# Reading a Minibinder's Interface with a Salvia C2 Domain Protein

The starting design is an 83-residue minibinder set against a C2 domain-containing protein from Salvia, whose sequence here may represent just one domain.

Target: MECRKFEIILVSANNLPDVRSFGRLKVYAEVSINGEPDTSMRTTVDTDGETNPRWNFPLEYTIEEASLQNPGLVVGVKLYCERTLGDRYIGEVNISVKGLFDYGPRVENVLTYTVDGAEGGKLNILYNFGNKFLAPKLSLGMKVLDAGLKVMVQGTLFFLTEDFKDL

Starting design: SEEEKFEKKAKKVEKKLLKSVKEKIKENNLNLDPDSFDVKVVDDGGKKILKMFLKKKDGSPERQVARFDFGKKDARIVLPLNL

Predicted starting complex, target first:
Amino acid sequence: MECRKFEIILVSANNLPDVRSFGRLKVYAEVSINGEPDTSMRTTVDTDGETNPRWNFPLEYTIEEASLQNPGLVVGVKLYCERTLGDRYIGEVNISVKGLFDYGPRVENVLTYTVDGAEGGKLNILYNFGNKFLAPKLSLGMKVLDAGLKVMVQGTLFFLTEDFKDL
Amino acid sequence: SEEEKFEKKAKKVEKKLLKSVKEKIKENNLNLDPDSFDVKVVDDGGKKILKMFLKKKDGSPERQVARFDFGKKDARIVLPLNL
């Protein structure tokens, strides 16, 4: 099947709300495709920028070429404050992958998005799409999302609900 | 306090989930270091979720490999393929 690499670079964020009552605000980003936990990855934690974190952190997905024509394919970025007693959600940005692809295969200048749930907050990204390549399905482990969209998920899934029912 | 009770429950979940991850690594002969995981509890839109990430020494993105939803009591493990 024809695929492309989709790279998104989490450059920085600005003017995030300070959700901590003590210490420095330590922020990281968690990225997923269509909210699917199996596609979830996270950046390193920024410990210096507080409400203006900077990561310059690349993340990469392999996406089936046909899926790039569907406006339902969304890359989601959730921002969290790292805390000892449980990390706290700050806000999120949801971006149409088709929208990025139609805008251009890459950008030279940072794109800025408003962070939903974090009034005044901005997220700064870069992205690029690689050239088409032919990939055998067995060697890539594609996940079928809602509406038949396909993203590379390099993993074996196990459901363990019964083992945890007493917790 | 209620926070202390939740922390104790979260640690029990963490311990059990890590044990299950280690068993799946062994059973499936995966080339993964079971001591390389980082655990975080997050409040994800009002849902409390314990998430486990693969911590890599090379600075690669940390991938979520397991999760437990405290509301649904639903546990999932997704281990990277070793090709």

Every structure and binding outcome below is a prediction from modeled complexes, not a measurement.

The binder's first strand pairs with the target backbone at D87, while binder K40, D44 and K51 form salt bridges nearby. A binder loop carrying P61 and E62 lies against target M41, R42, F57 and L59. The binder's fourth strand runs beside target T156 to L160, and its helix rests on target F158 and F164.

Each step alters the binder and is compared with the current lead, initially the starting design.

## 1. R63→Q

Problem: Binder R63, in the third strand, lies against target Q154 and hydrogen-bonds to its backbone. Can glutamine do the same job?

Solution: The variant ranks far worse and is dropped. It cannot be placed confidently on the target, so its contacts are unknown. Arginine's reach or charge may be needed here.

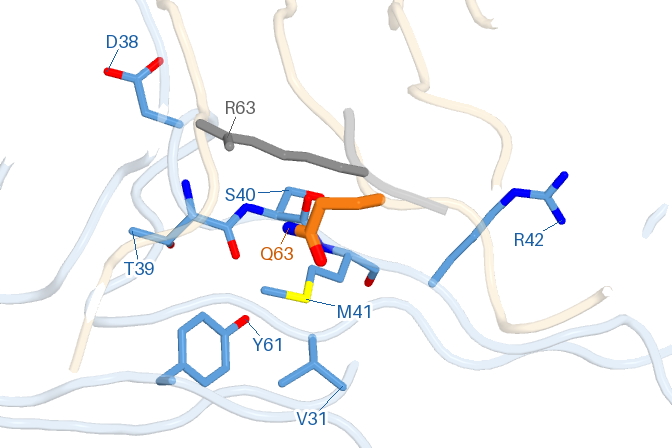
R63→Q overlaid on the earlier pose near target M41, R42 and Y61, with the old side chain gray, the new one orange and target residues blue. Dashes in these pictures mark polar contacts in a single prediction; a bond that most other predictions lack is treated as absent in the text.

## 2. K73→Q

Problem: In the fourth strand, binder K73 touches the target's last residue, L167, and hydrogen-bonds to its backbone. What does a neutral amide do here?

Solution: The replacement is predicted to be harmful, so lysine stays. No reliable pose emerges, though a positive charge plausibly suits the end of the target chain.

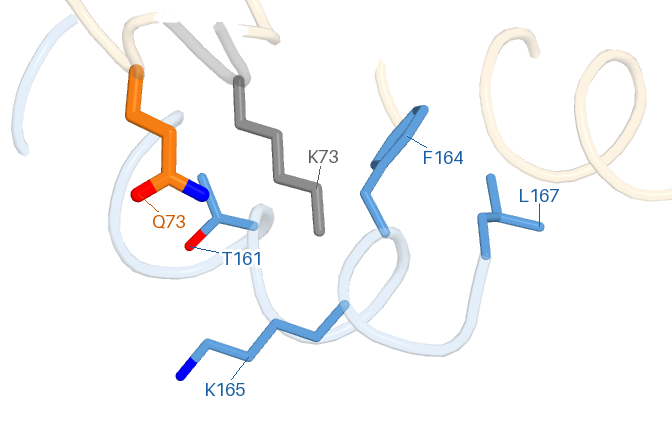
K73→Q beside target T161, F164, K165 and L167.

## 3. P61→R

Problem: Binder P61 sits in a loop against target M41, F57 and L59. How does arginine fare there?

Solution: It ranks far worse, and proline is kept. The pose is too uncertain to read. A compact ring probably suits this hydrophobic patch better than a long, charged side chain, and may also hold the loop in shape.

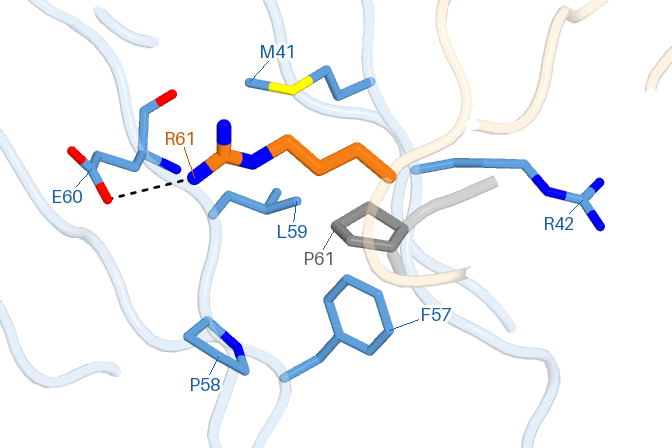
P61→R near target M41, F57 and L59.

## 4. G45→K

Problem: Binder G45, in the loop after the first strand, makes no lasting target contact. What happens when it becomes lysine?

Solution: The replacement is predicted to be helpful, giving a new lead. K45 lies on target Y89 and forms a salt bridge with target E92. Lysine's hydrocarbon stem suits the ring and its charged tip suits the acid, which likely outweighs small losses elsewhere.

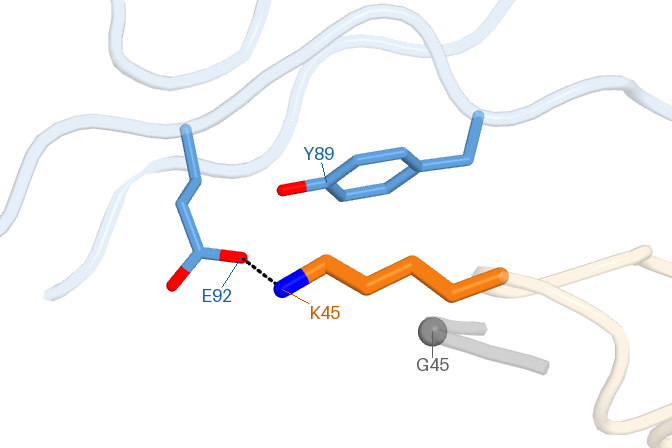
G45→K with target Y89 and E92.

## 5. K40→R and I77→M

Problem: Binder K40, in the first strand, bridges target E82 and D87 and touches target Y28 and the similarly charged R42. Binder I77, in the fourth strand, rests on target L160. What follows from replacing both?

Solution: The pair ranks better and is carried forward. R40 keeps both salt bridges and adds a hydrogen bond to the backbone of target R83, perhaps because arginine offers more donors. M77 instead meets target L145, K150, V153 and Q154. This step cannot divide the credit.

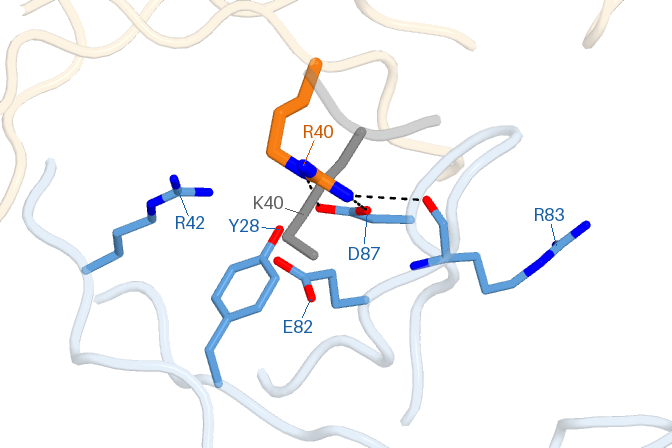
K40→R among target Y28, R42, E82, R83 and D87.

## 6. Q64→R

Problem: Binder Q64, in the third strand, touches and hydrogen-bonds to target S40. With target E30 nearby, how does arginine compare?

Solution: Arginine ranks far worse and is discarded. It gains a salt bridge to target E30 and pairs backbones with S40, while binder R67 and L81 lose touch with target P37 and D38. The new contacts do not explain the decline, though crowding near binder K51, already paired with E30, is possible.

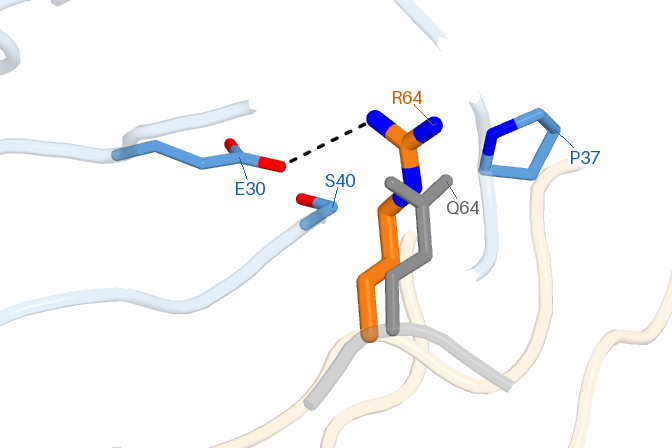
Q64→R with target E30, P37 and S40.

## 7. F53→W

Problem: In the current lead, binder F53 of the second strand touches only target R42. What does a larger aromatic ring do?

Solution: Tryptophan is predicted to be helpful and joins the lead. W53 spans target E30, S40, M41 and R42. Its broad indole ring probably covers surface that phenylalanine leaves open, and such rings sit well against arginine.

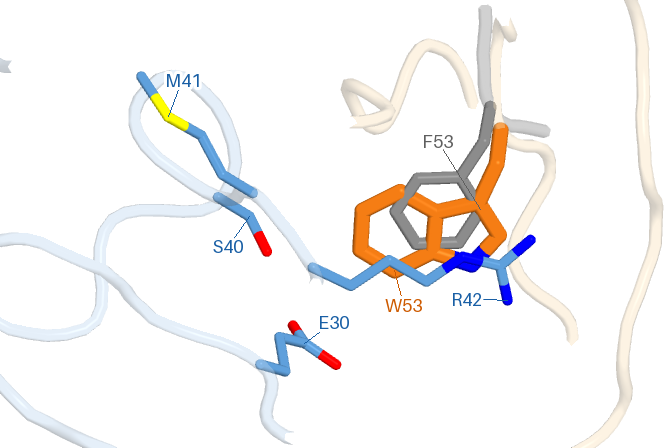
F53→W with target E30, S40, M41 and R42.

## 8. R40→K and W53→F

Problem: Binder R40 engages target E82, R83 and D87, while binder W53 covers target E30 and S40 to R42. What if both revert?

Solution: The double reversal ranks far worse, leaving the current lead intact. K40 retains the salt bridges but loses the bond to target R83, and F53 touches only target R42. Both losses may matter, although only position 53 has been varied alone.

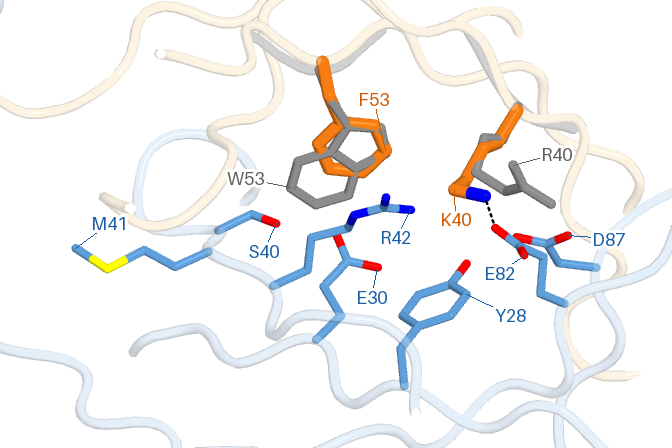
R40→K and W53→F near target E30, R42, E82 and D87.

## 9. K51→N

Problem: Binder K51, in the second strand, forms a salt bridge with target E30. Can asparagine stand in?

Solution: The replacement is predicted to be very harmful, and lysine remains. N51 only grazes target E30, and several contacts elsewhere disappear. Asparagine seems to lack the length and charge this acid calls for.

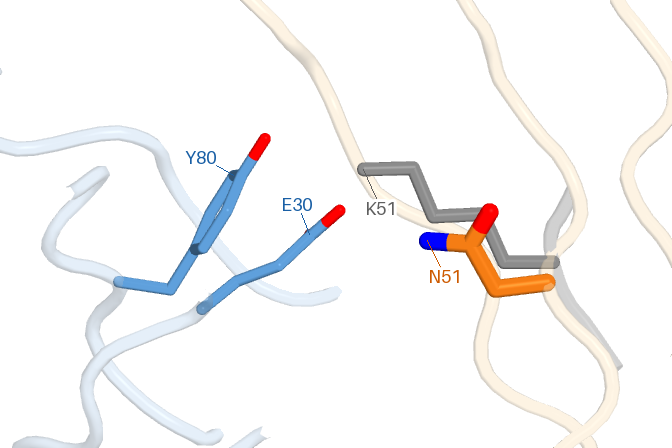
K51→N with target E30 and Y80.

## 10. L83→V

Problem: Binder L83, the last residue of the chain, has no consistent target partner. Does valine change anything?

Solution: The ranking is about level, so the current lead stands. V83 touches target Y61, while binder L79 leaves target D146. A contact at a presumably mobile chain end may count for little.

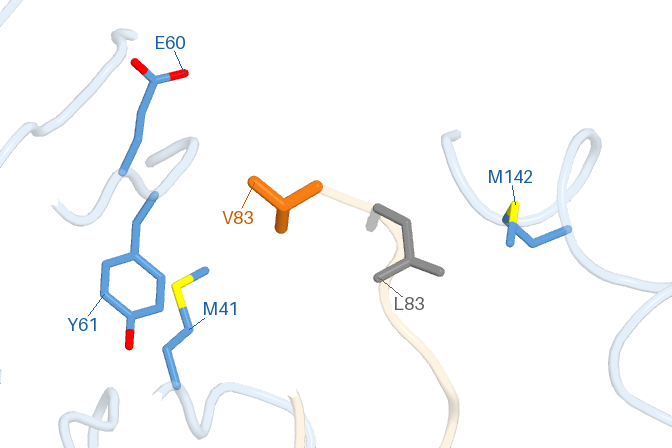
L83→V near target M41, E60, Y61 and M142.

## 11. I25→L

Problem: Binder I25, in the helix, rests on target M152. What is the effect of its isomer, leucine?

Solution: The replacement is predicted to be harmless, but brings no gain and is not adopted. L25 has no stable contact, and the pose shifts, bringing the binder helix onto target F164 and L167 while other contacts break. These changes may roughly cancel.

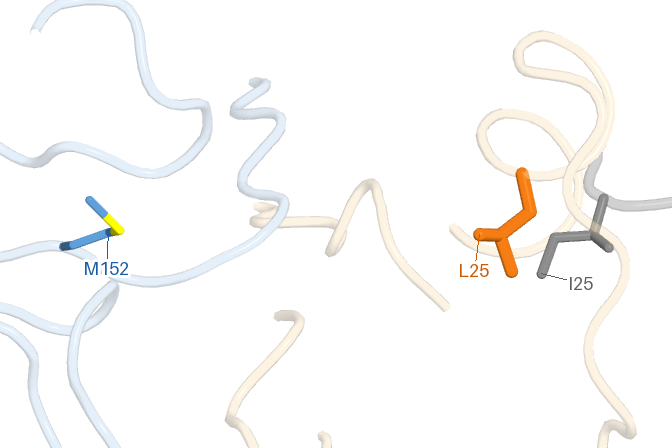
I25→L beside target M152.

## 12. E62→A

Problem: Binder loop residue E62 meets target R42 through packing, a backbone hydrogen bond and a salt bridge. How does alanine fare?

Solution: Alanine ranks better and enters the lead. A62 keeps the packing and backbone bond without the salt bridge. Target R42 has another acidic partner available in binder D38, so a small side chain may fit more easily at little cost. Packing gained elsewhere, including on target L160 and F164, could also contribute.

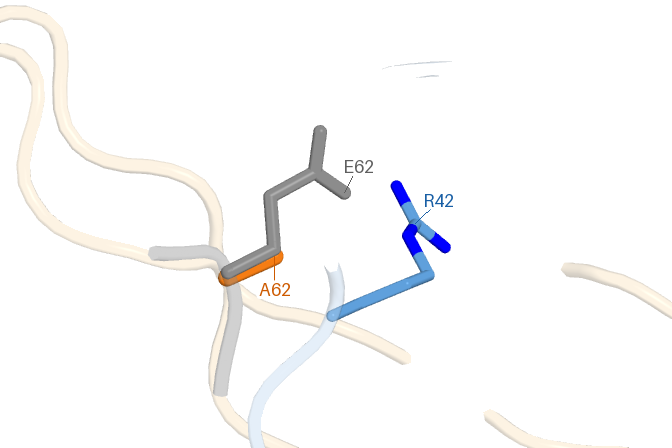
E62→A beside target R42.

## 13. L32→N and D44→N

Problem: Binder L32, in a loop, touches target L149. Binder D44, in the first strand, forms a salt bridge with target K78 and a hydrogen bond with target Y80. What do two asparagines do?

Solution: Together they rank worse and are set aside. N32 hydrogen-bonds to the backbone of target V144, and N44 lies on target Y89. The bridge to K78 goes, as does the one between binder K45 and target E92. Lost charge pairing or lost hydrophobic contact could be responsible.

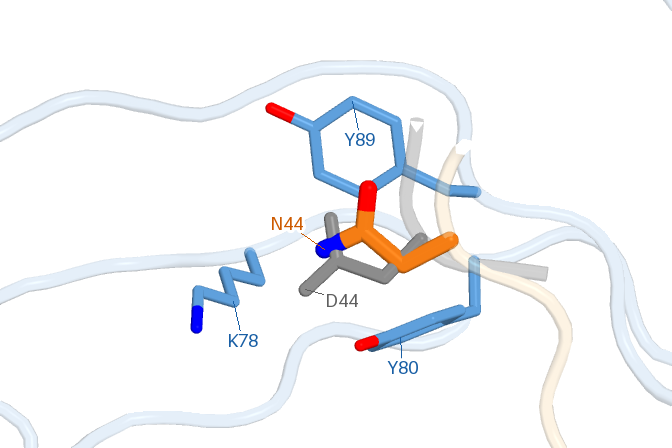
D44→N with target K78, Y80 and Y89.

## 14. F37→S

Problem: Binder F37, in the first strand, lies against target L149 and M152. What happens with a small polar residue?

Solution: The replacement is predicted to be harmless, without displacing the current lead. S37 makes no lasting contact and binder A62 loses target R42, but binder L54 picks up target L149 and binder D38 packs against R42. Such compensation may make the ring dispensable.

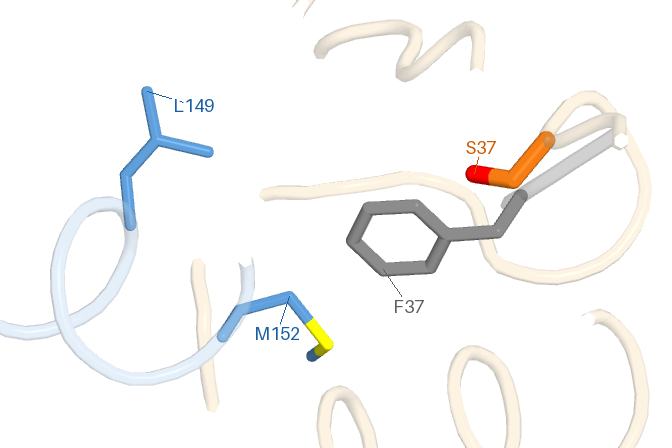
F37→S with target L149 and M152.

## 15. S20→A and S60→G

Problem: Binder S20, in the helix, brushes target T156 and F159, while binder S60, in a loop, has no regular partner. Does removing both hydroxyls matter?

Solution: The variant ranks about the same, and the serines stay. A20 grazes target T156, and G60 grazes target F57. Neither position seems to contribute much in this pose.

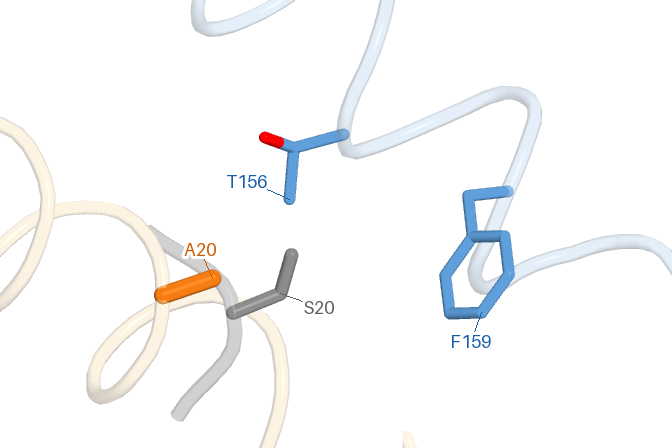
S20→A near target T156 and F159.

## 16. D74→L

Problem: Binder D74, in the fourth strand, has no persistent target contact in the current lead. What does a hydrophobic side chain do here?

Solution: The ranking hardly moves, so aspartate is retained. L74 finds no partner either, and added hydrophobicity presumably offers little without a surface to cover.

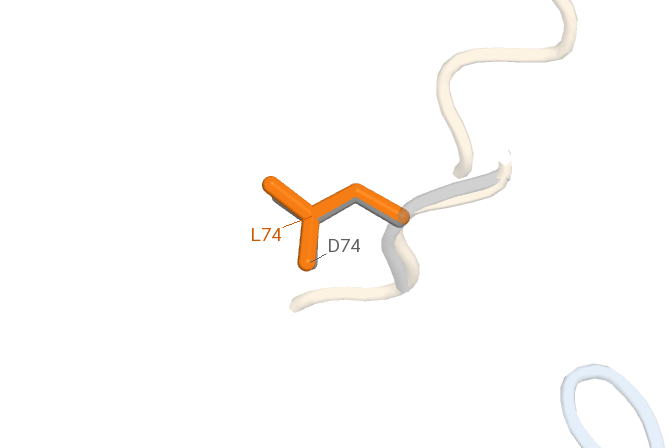
D74→L, with no target residue close enough to be drawn.

## 17. F68→Y and M77→I

Problem: Binder F68, in the third strand, touches target L160 and F164. Binder M77 touches target K150, V153 and Q154. How does tyrosine fare alongside a return to isoleucine?

Solution: The combination ranks better and becomes the lead, with a shifted pose. Y68 rests on target L167. I77 packs on target F164 and pairs backbones with target E162, four residues along from its partner in the starting design. Isoleucine's preference for strands may support this alignment, but neither replacement can be credited separately.

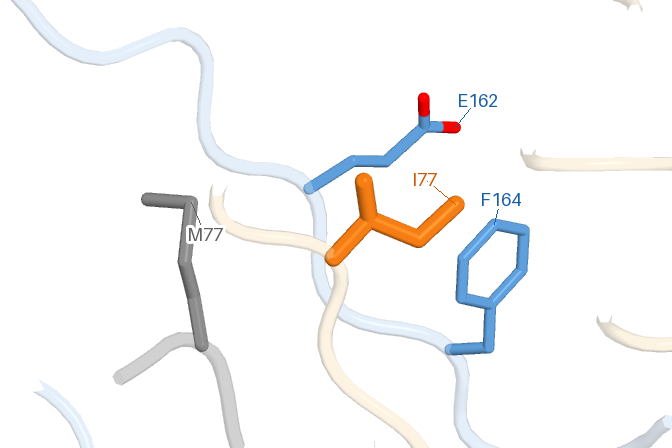
M77→I with target E162 and F164, the old binder overlaid on the new pose.

## The resulting design

The best design comes from step 17. It ranks far better than the start and has a confidently predicted interface. It carries K40→R, G45→K, F53→W, E62→A and F68→Y, with position 77 back at isoleucine.

Final design: SEEEKFEKKAKKVEKKLLKSVKEKIKENNLNLDPDSFDVRVVDDKGKKILKMWLKKKDGSPARQVARYDFGKKDARIVLPLNL

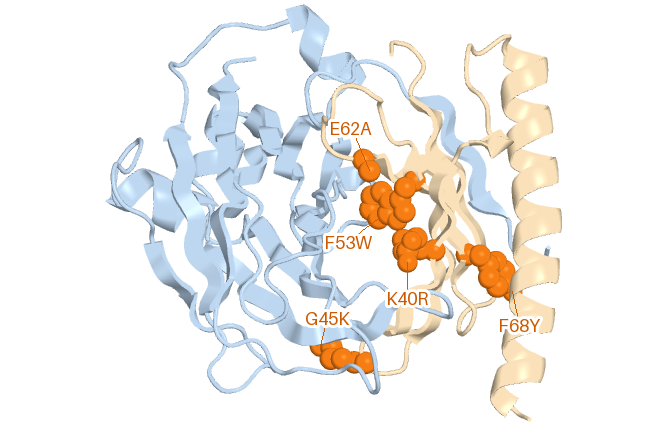
The whole final complex, with the target pale blue, the binder pale orange and side chains that differ from the start as orange spheres.

## What this target wants

The predictions favor long, positive binder side chains facing the target's acids: K51 at E30, K45 at E92 beside Y89, and, less directly supported, R40 at E82 and D87. Against target M41 and R42 they favor a broad tryptophan at binder position 53 and a small alanine at 62, with binder P61 on the neighboring hydrophobic patch.

Backbone pairing also carries the modeled interface. Binder V41 and D43 pair with target D87 and Y89, while binder A75, I77, L79 and L81 pair with target F164, E162, L160 and F158, laying hydrophobic side chains along that stretch. Its alignment varies between models, so those details are less certain.

The predictions argue against arginine at binder positions 61 and 64, glutamine at 63 and 73, and asparagine at 51 or at 32 and 44 together. The replacements tried at 20, 25, 37, 60, 74 and 83 make little difference. Salt bridges are best judged in context, since a design can gain one and rank worse, or lose one and rank better.